The target is an ABC transporter substrate-binding protein from Salinarimonas.

Target sequence: MPPRRLVYPALAALAATLALAQPAAAHPHVWVTTKTDIAFDSAGRVSALRHAWTFDEGYTSFLVQGLDANGDGAYSSEELAELAELNATSLADFEYFTYLKADGAGQIFAPPVDYRLTHDGAHATLHFTLPLETPAEAEAALVLEVYDPTFFVSFRMDESDDAVALAGGPEGCAIDVARATEVRLDQFQNLSEAFFEAMTAPDTLGVEIVNRALVACP

Starting minibinder sequence: MTEQQFQKFLELLKRGEPYAKGYMENGETLEKALKMFEPNIQGFALAHDLTEEDVEVLRKEAREKFAAL

All structures and binding outcomes here are computed predictions, not laboratory measurements.

What happens to binding if R15N and G43A are introduced into the starting binder?

Result: Predicted binding increases, and both substitutions are carried forward. In helix 1, N15 keeps arginine's contact with target F62 and its hydrogen bond to target Q65. In helix 2, A43 rests against target L67, which glycine only grazes. The shorter polar side chain or the added methyl group could each help.

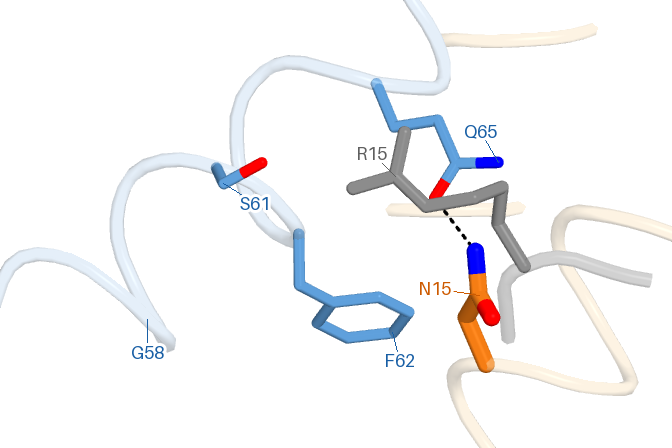
R15N, with the old side chain in gray, the new one in orange, and target G58, S61, F62 and Q65 in blue. The close-ups each come from a single predicted structure, whose polar contacts are dashed; the text follows the consensus of the predictions, so the two can differ.

Where does the G22R variant land relative to the best design so far?

Result: Far below it in predicted binding. In helix 1, R22 gains hydrogen bonds to target H29 and the backbone of target F151 and F152. However, binder N15 and K32 lose interactions with target F62 and D93, respectively, suggesting that the bulky arginine shifts the binder.

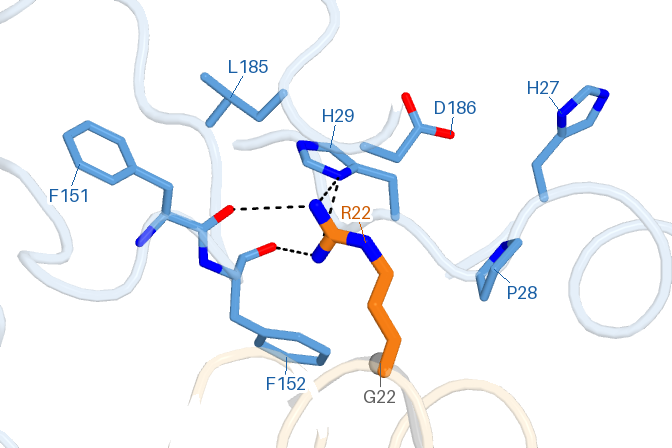
G22R with target H29, F151 and F152.

Is the F44Y version a better binder than the best design so far?

Result: No, it is predicted to be poorer. Both rings lie against target G66 from helix 2, so the contacts do not explain the cost of the added hydroxyl.

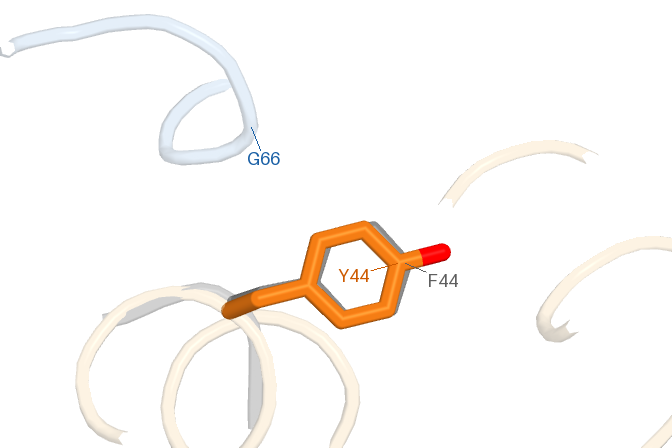
F44Y with target G66.

What happens to binding with E25Q?

Result: Predicted binding stays put, and the substitution is not kept. E25, in helix 1, has no consistent target partner in this design, and Q25 only brushes target H27, so the charge seems to matter little.

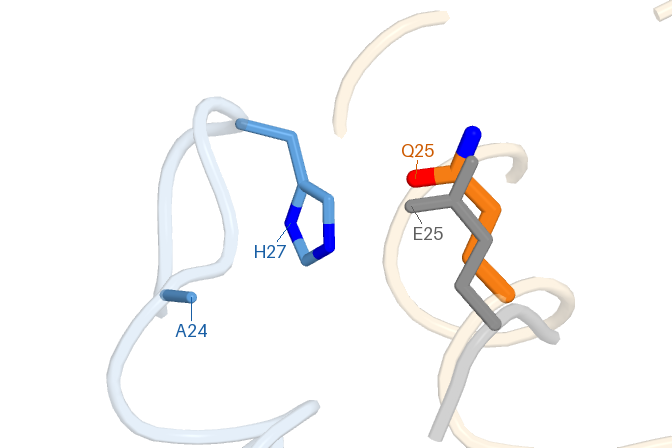
E25Q with target A24 and H27.

Where does the variant with Y19W and N40I land?

Result: Far below the best design so far, by prediction. Y19 in helix 1 nestles among target V30, Y59, F62 and F152, while N40 in helix 2 also meets target F62. The variant cannot be placed reliably, so its contacts are unknown. A larger ring or a branched isoleucine might crowd this patch.

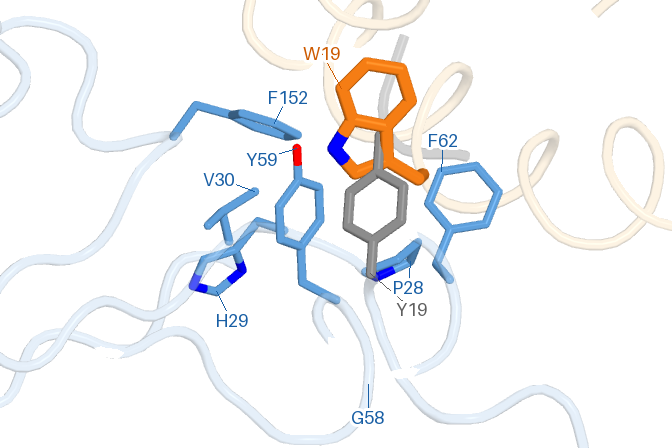
Y19W with target V30, Y59, F62 and F152.

Do L12M and Y23E together make a better binder?

Result: No, predicted binding is far weaker. In helix 1, M12 loses leucine's contact with target F62, and E23 loses tyrosine's with target F94. Binder N15 also leaves target F62, and binder E28 comes near the like-charged target D148. Lost hydrophobic contact and repulsion may both contribute.

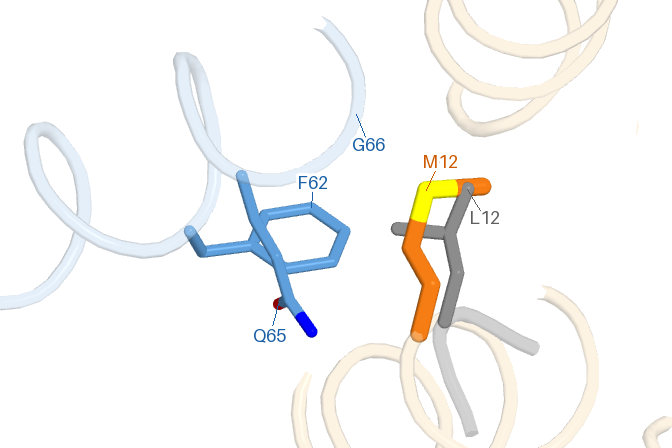
L12M with target F62, Q65 and G66.

What does N15L do to binding?

Result: Predicted binding decreases sharply. Leucine touches target F62 and Q65, but its side chain cannot make asparagine's hydrogen bond to the latter. Packing alone appears insufficient here.

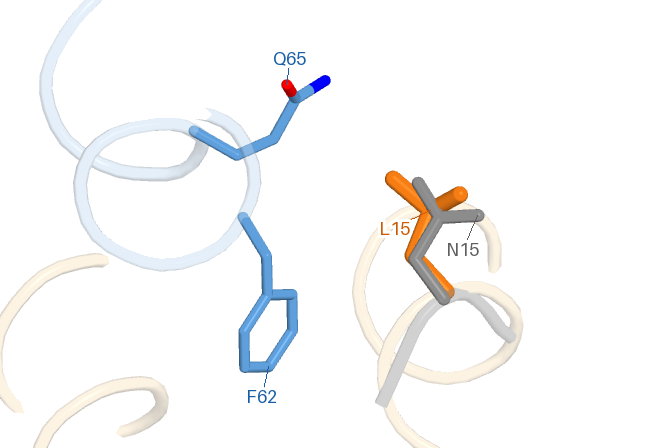
N15L with target F62 and Q65.

Where does the variant with L12T and K35H stand?

Result: Far below the best design so far in modelled binding. The smaller T12 scarcely reaches target F62 and Q65, and binder N15 loses target F62. In helix 2, H35 trades lysine's salt bridge with target D93 for hydrogen bonds to that residue and the backbone of target S90. Either substitution could be responsible.

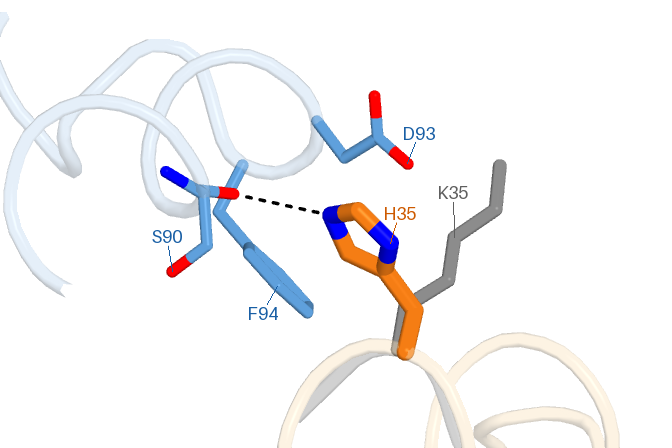
K35H with target S90, D93 and F94.

Is the version with E11R and N15R a better binder?

Result: No, it is predicted to be much poorer. Binder position 11, in helix 1, only skims target Q65 either way. R15 keeps the interactions with target F62 and Q65 and adds a hydrogen bond to target S61. These contacts do not explain the drop, though arginines a helical turn apart may repel each other.

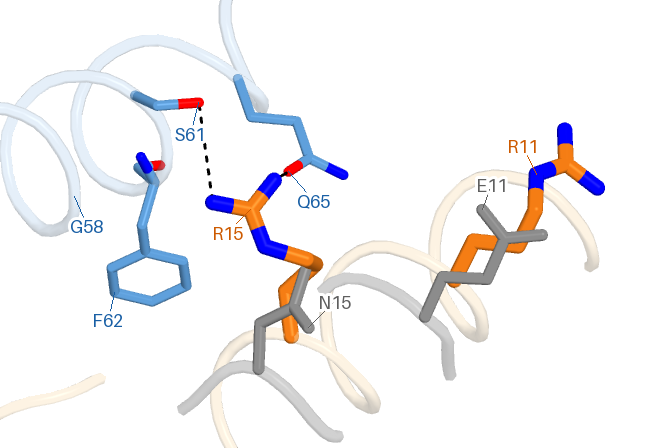
N15R and E11R with target S61, F62 and Q65.

What happens to binding if L12Y is introduced?

Result: Computed binding decreases. Y12 forms hydrogen bonds with target Q65 and touches target G66, but gives up target F62. Although new contacts appear elsewhere with target H27 and Q65, binder N15, A47 and H48 lose target F62, L67 and A69, respectively. The larger ring seems to rearrange the interface.

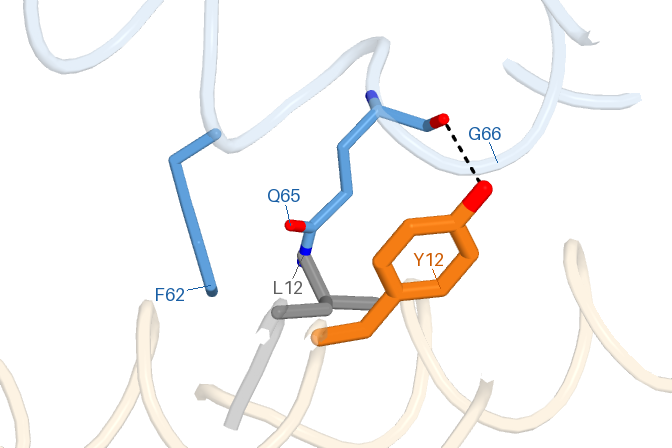
L12Y with target F62, Q65 and G66.

Where does the variant with E25T and N26L land?

Result: Far below the best design so far in predicted binding. Binder position 25 has no lasting contact before or after. At the end of helix 1, L26 keeps target F152 and reaches target L185, but loses asparagine's hydrogen bond to the backbone of target T150. That loss is a plausible cause, though E25T may share the blame.

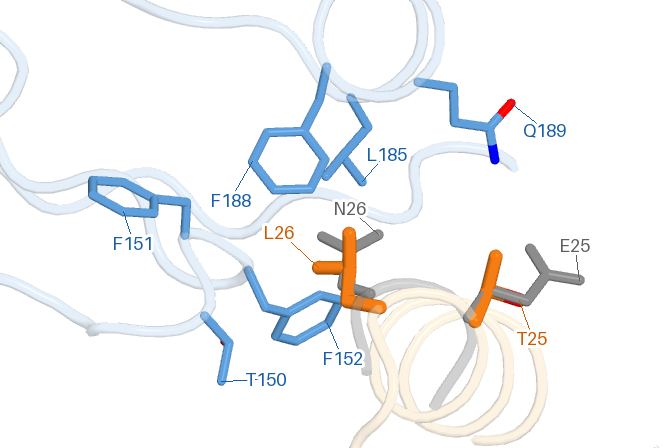
N26L and E25T with target T150, F152 and L185, the old binder overlaid on the new pose.

Is the P18G version a better binder than the best design so far?

Result: Yes, it is predicted to be better, and P18G is carried forward. P18 makes no consistent target contact, and G18 only grazes target H27 and P28. Proline distorts helices, so removing it may let helix 1 settle against the target.

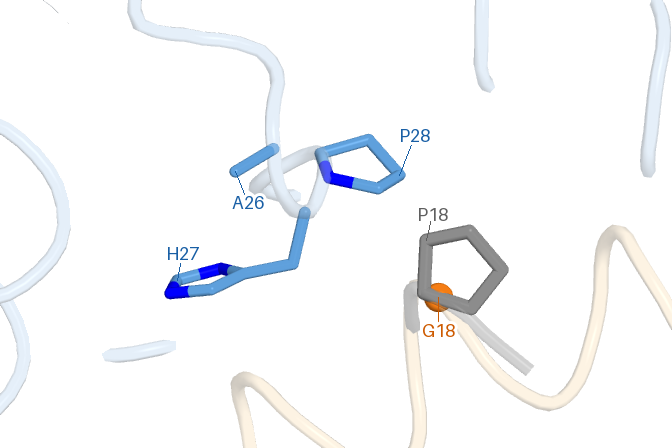
P18G with target A26, H27 and P28.

What happens to binding with K8R and E17M?

Result: Predicted binding is about the same, and neither is kept. In helix 1, K8 only skims the target loop from D68 to G71, whereas R8 hydrogen-bonds to the backbone of target A69, with no evident gain. Binder position 17 has no regular partner either way.

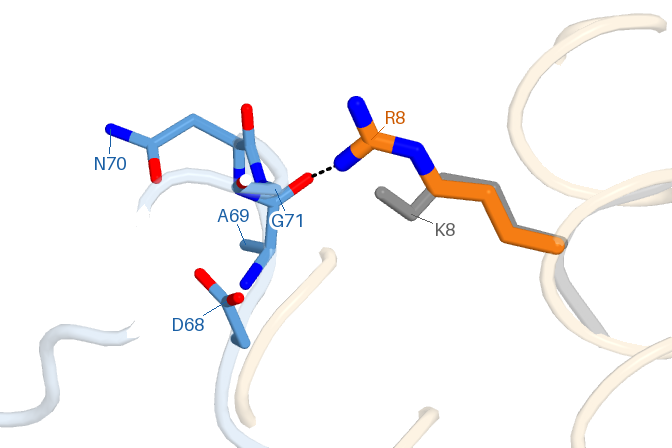
K8R with target D68, A69, N70 and G71.

Where does the L46I variant land?

Result: On par with the best design so far in predicted binding, so L46 stays. Both isomers lean on target E82 from helix 2. Binder E25 loses a hydrogen bond to target H27, present in the P18G design, apparently at little cost.

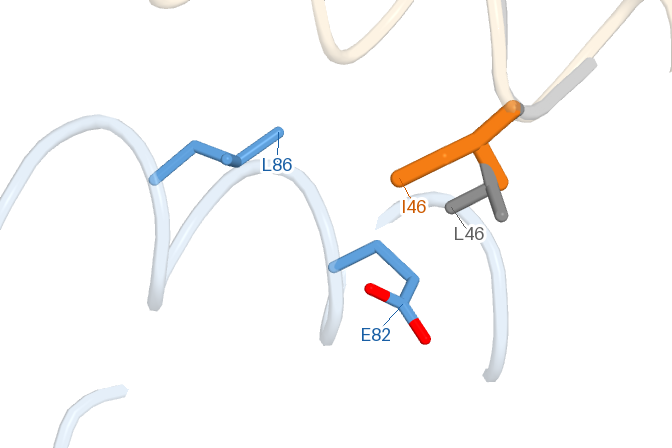
L46I with target E82 and L86.

Do Q4D and K60E make a better binder?

Result: No, predicted binding is on par, and neither is kept. These positions, in helices 1 and 3, make no sustained target contact before or after, which probably explains their tolerance of negative charge.

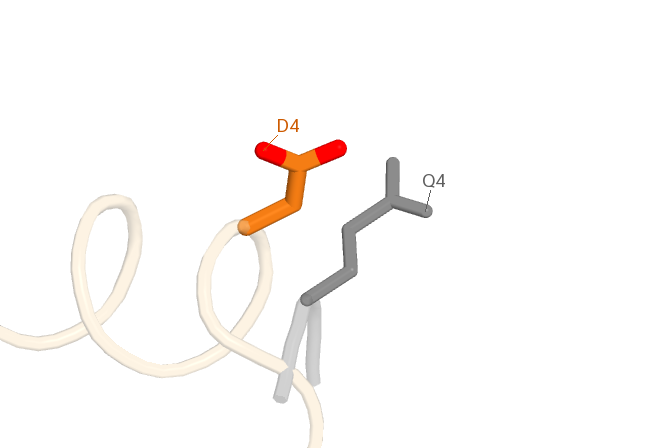
Q4D, with no target residue near enough to be drawn.

What do E25T and Q42Y do to binding?

Result: Predicted binding decreases greatly. T25 loses the hydrogen bond to target H27, while Y42 in helix 2 meets target L86 as glutamine does. The L46I variant loses that same bond harmlessly, so the contacts leave this drop unexplained. Threonine's poor fit in helices or tyrosine's bulk might matter.

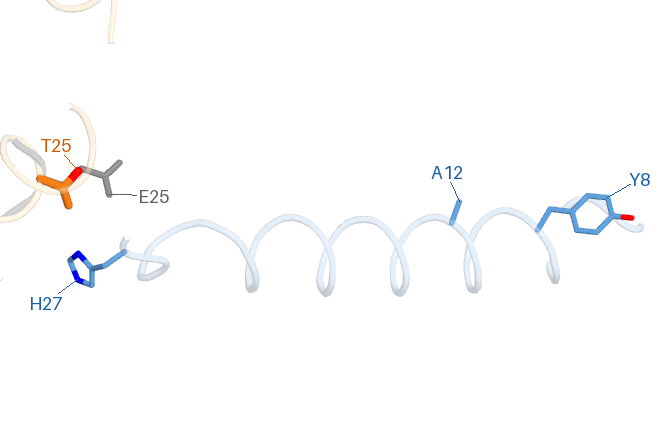
E25T with target Y8, A12 and H27.

Where does the variant with G27E and K35H stand?

Result: Far below the best design so far in computed binding. H35 contacts target S90 and D93 but again lacks the salt bridge. Binder Y23, N26 and K32 also lose interactions with target F94, T150 and D93, respectively. Binder position 27 has no stable contact either way, but replacing a loop glycine may strain the turn, so either substitution could contribute.

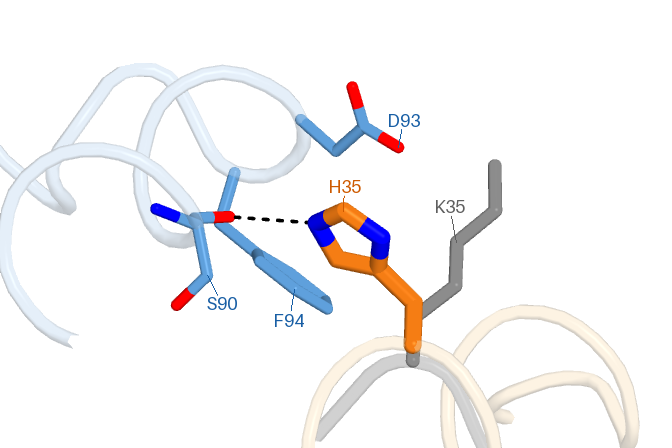
K35H with target S90, D93 and F94.

Is the version with G16Q and Y19F a better binder?

Result: No, it is predicted to be far poorer. The variant's placement is too uncertain to give contacts. Phenylalanine lacks the hydroxyl with which Y19 presumably bonds to the backbone of target Y59, while glutamine adds bulk in helix 1 where G16 grazes target F62. Either could disrupt the fit.

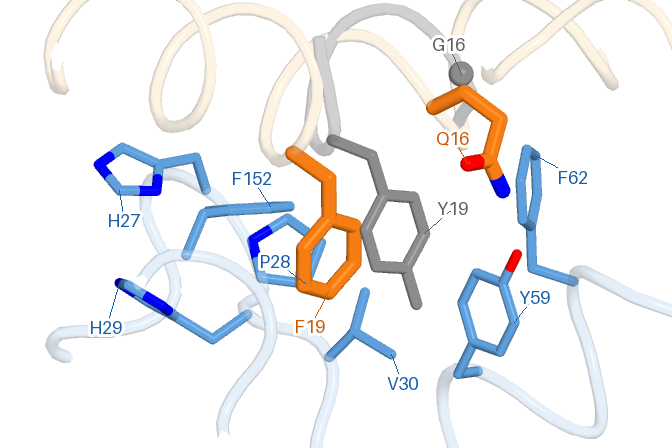
Y19F and G16Q with target Y59, F62 and F152, the variant overlaid on the earlier design's pose.

The best design overall carries R15N, P18G and G43A, and is predicted to bind far better than the start, with a confidently modelled interface.

Final sequence: MTEQQFQKFLELLKNGEGYAKGYMENGETLEKALKMFEPNIQAFALAHDLTEEDVEVLRKEAREKFAAL

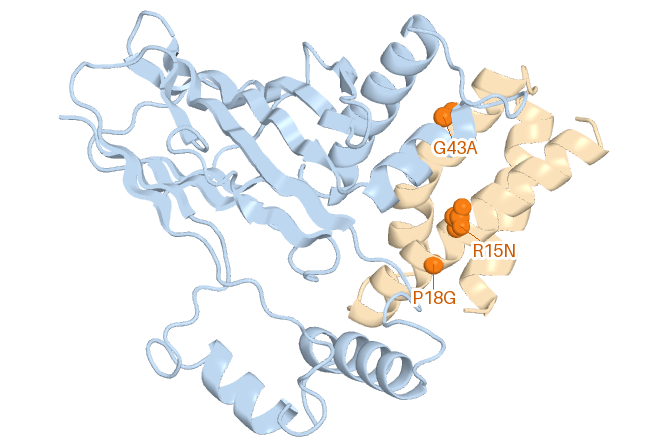
The final complex, with the target pale blue, the binder pale orange and the side chains that differ from the start as orange spheres.

The predictions favor a binder that covers the target's aromatic residues: binder L12, Y19, F37 and N40 against target F62, binder Y19 and Y23 against target F152, and binder Y23 and M36 against target F94. Along helix 2, they favor phenylalanine at 44, and the alanines at 43 and 47 appear to suit target L67.

Around this core, the favored design has short polar side chains at binder positions 15 and 26, hydrogen-bonding to target Q65 and the target T150 backbone, and a positive K35 paired with target D93. The evidence for binder positions 19, 23, 26, 35, 40 and 43 comes only from paired substitutions, and positions 36, 37 and 47 are never varied.

In the binder, the predictions argue against proline at 18, arginine at 22, leucine at 15 and tyrosine at 12 or 44. They generally favor preserving the fit around target F62 over adding hydrogen bonds at its expense.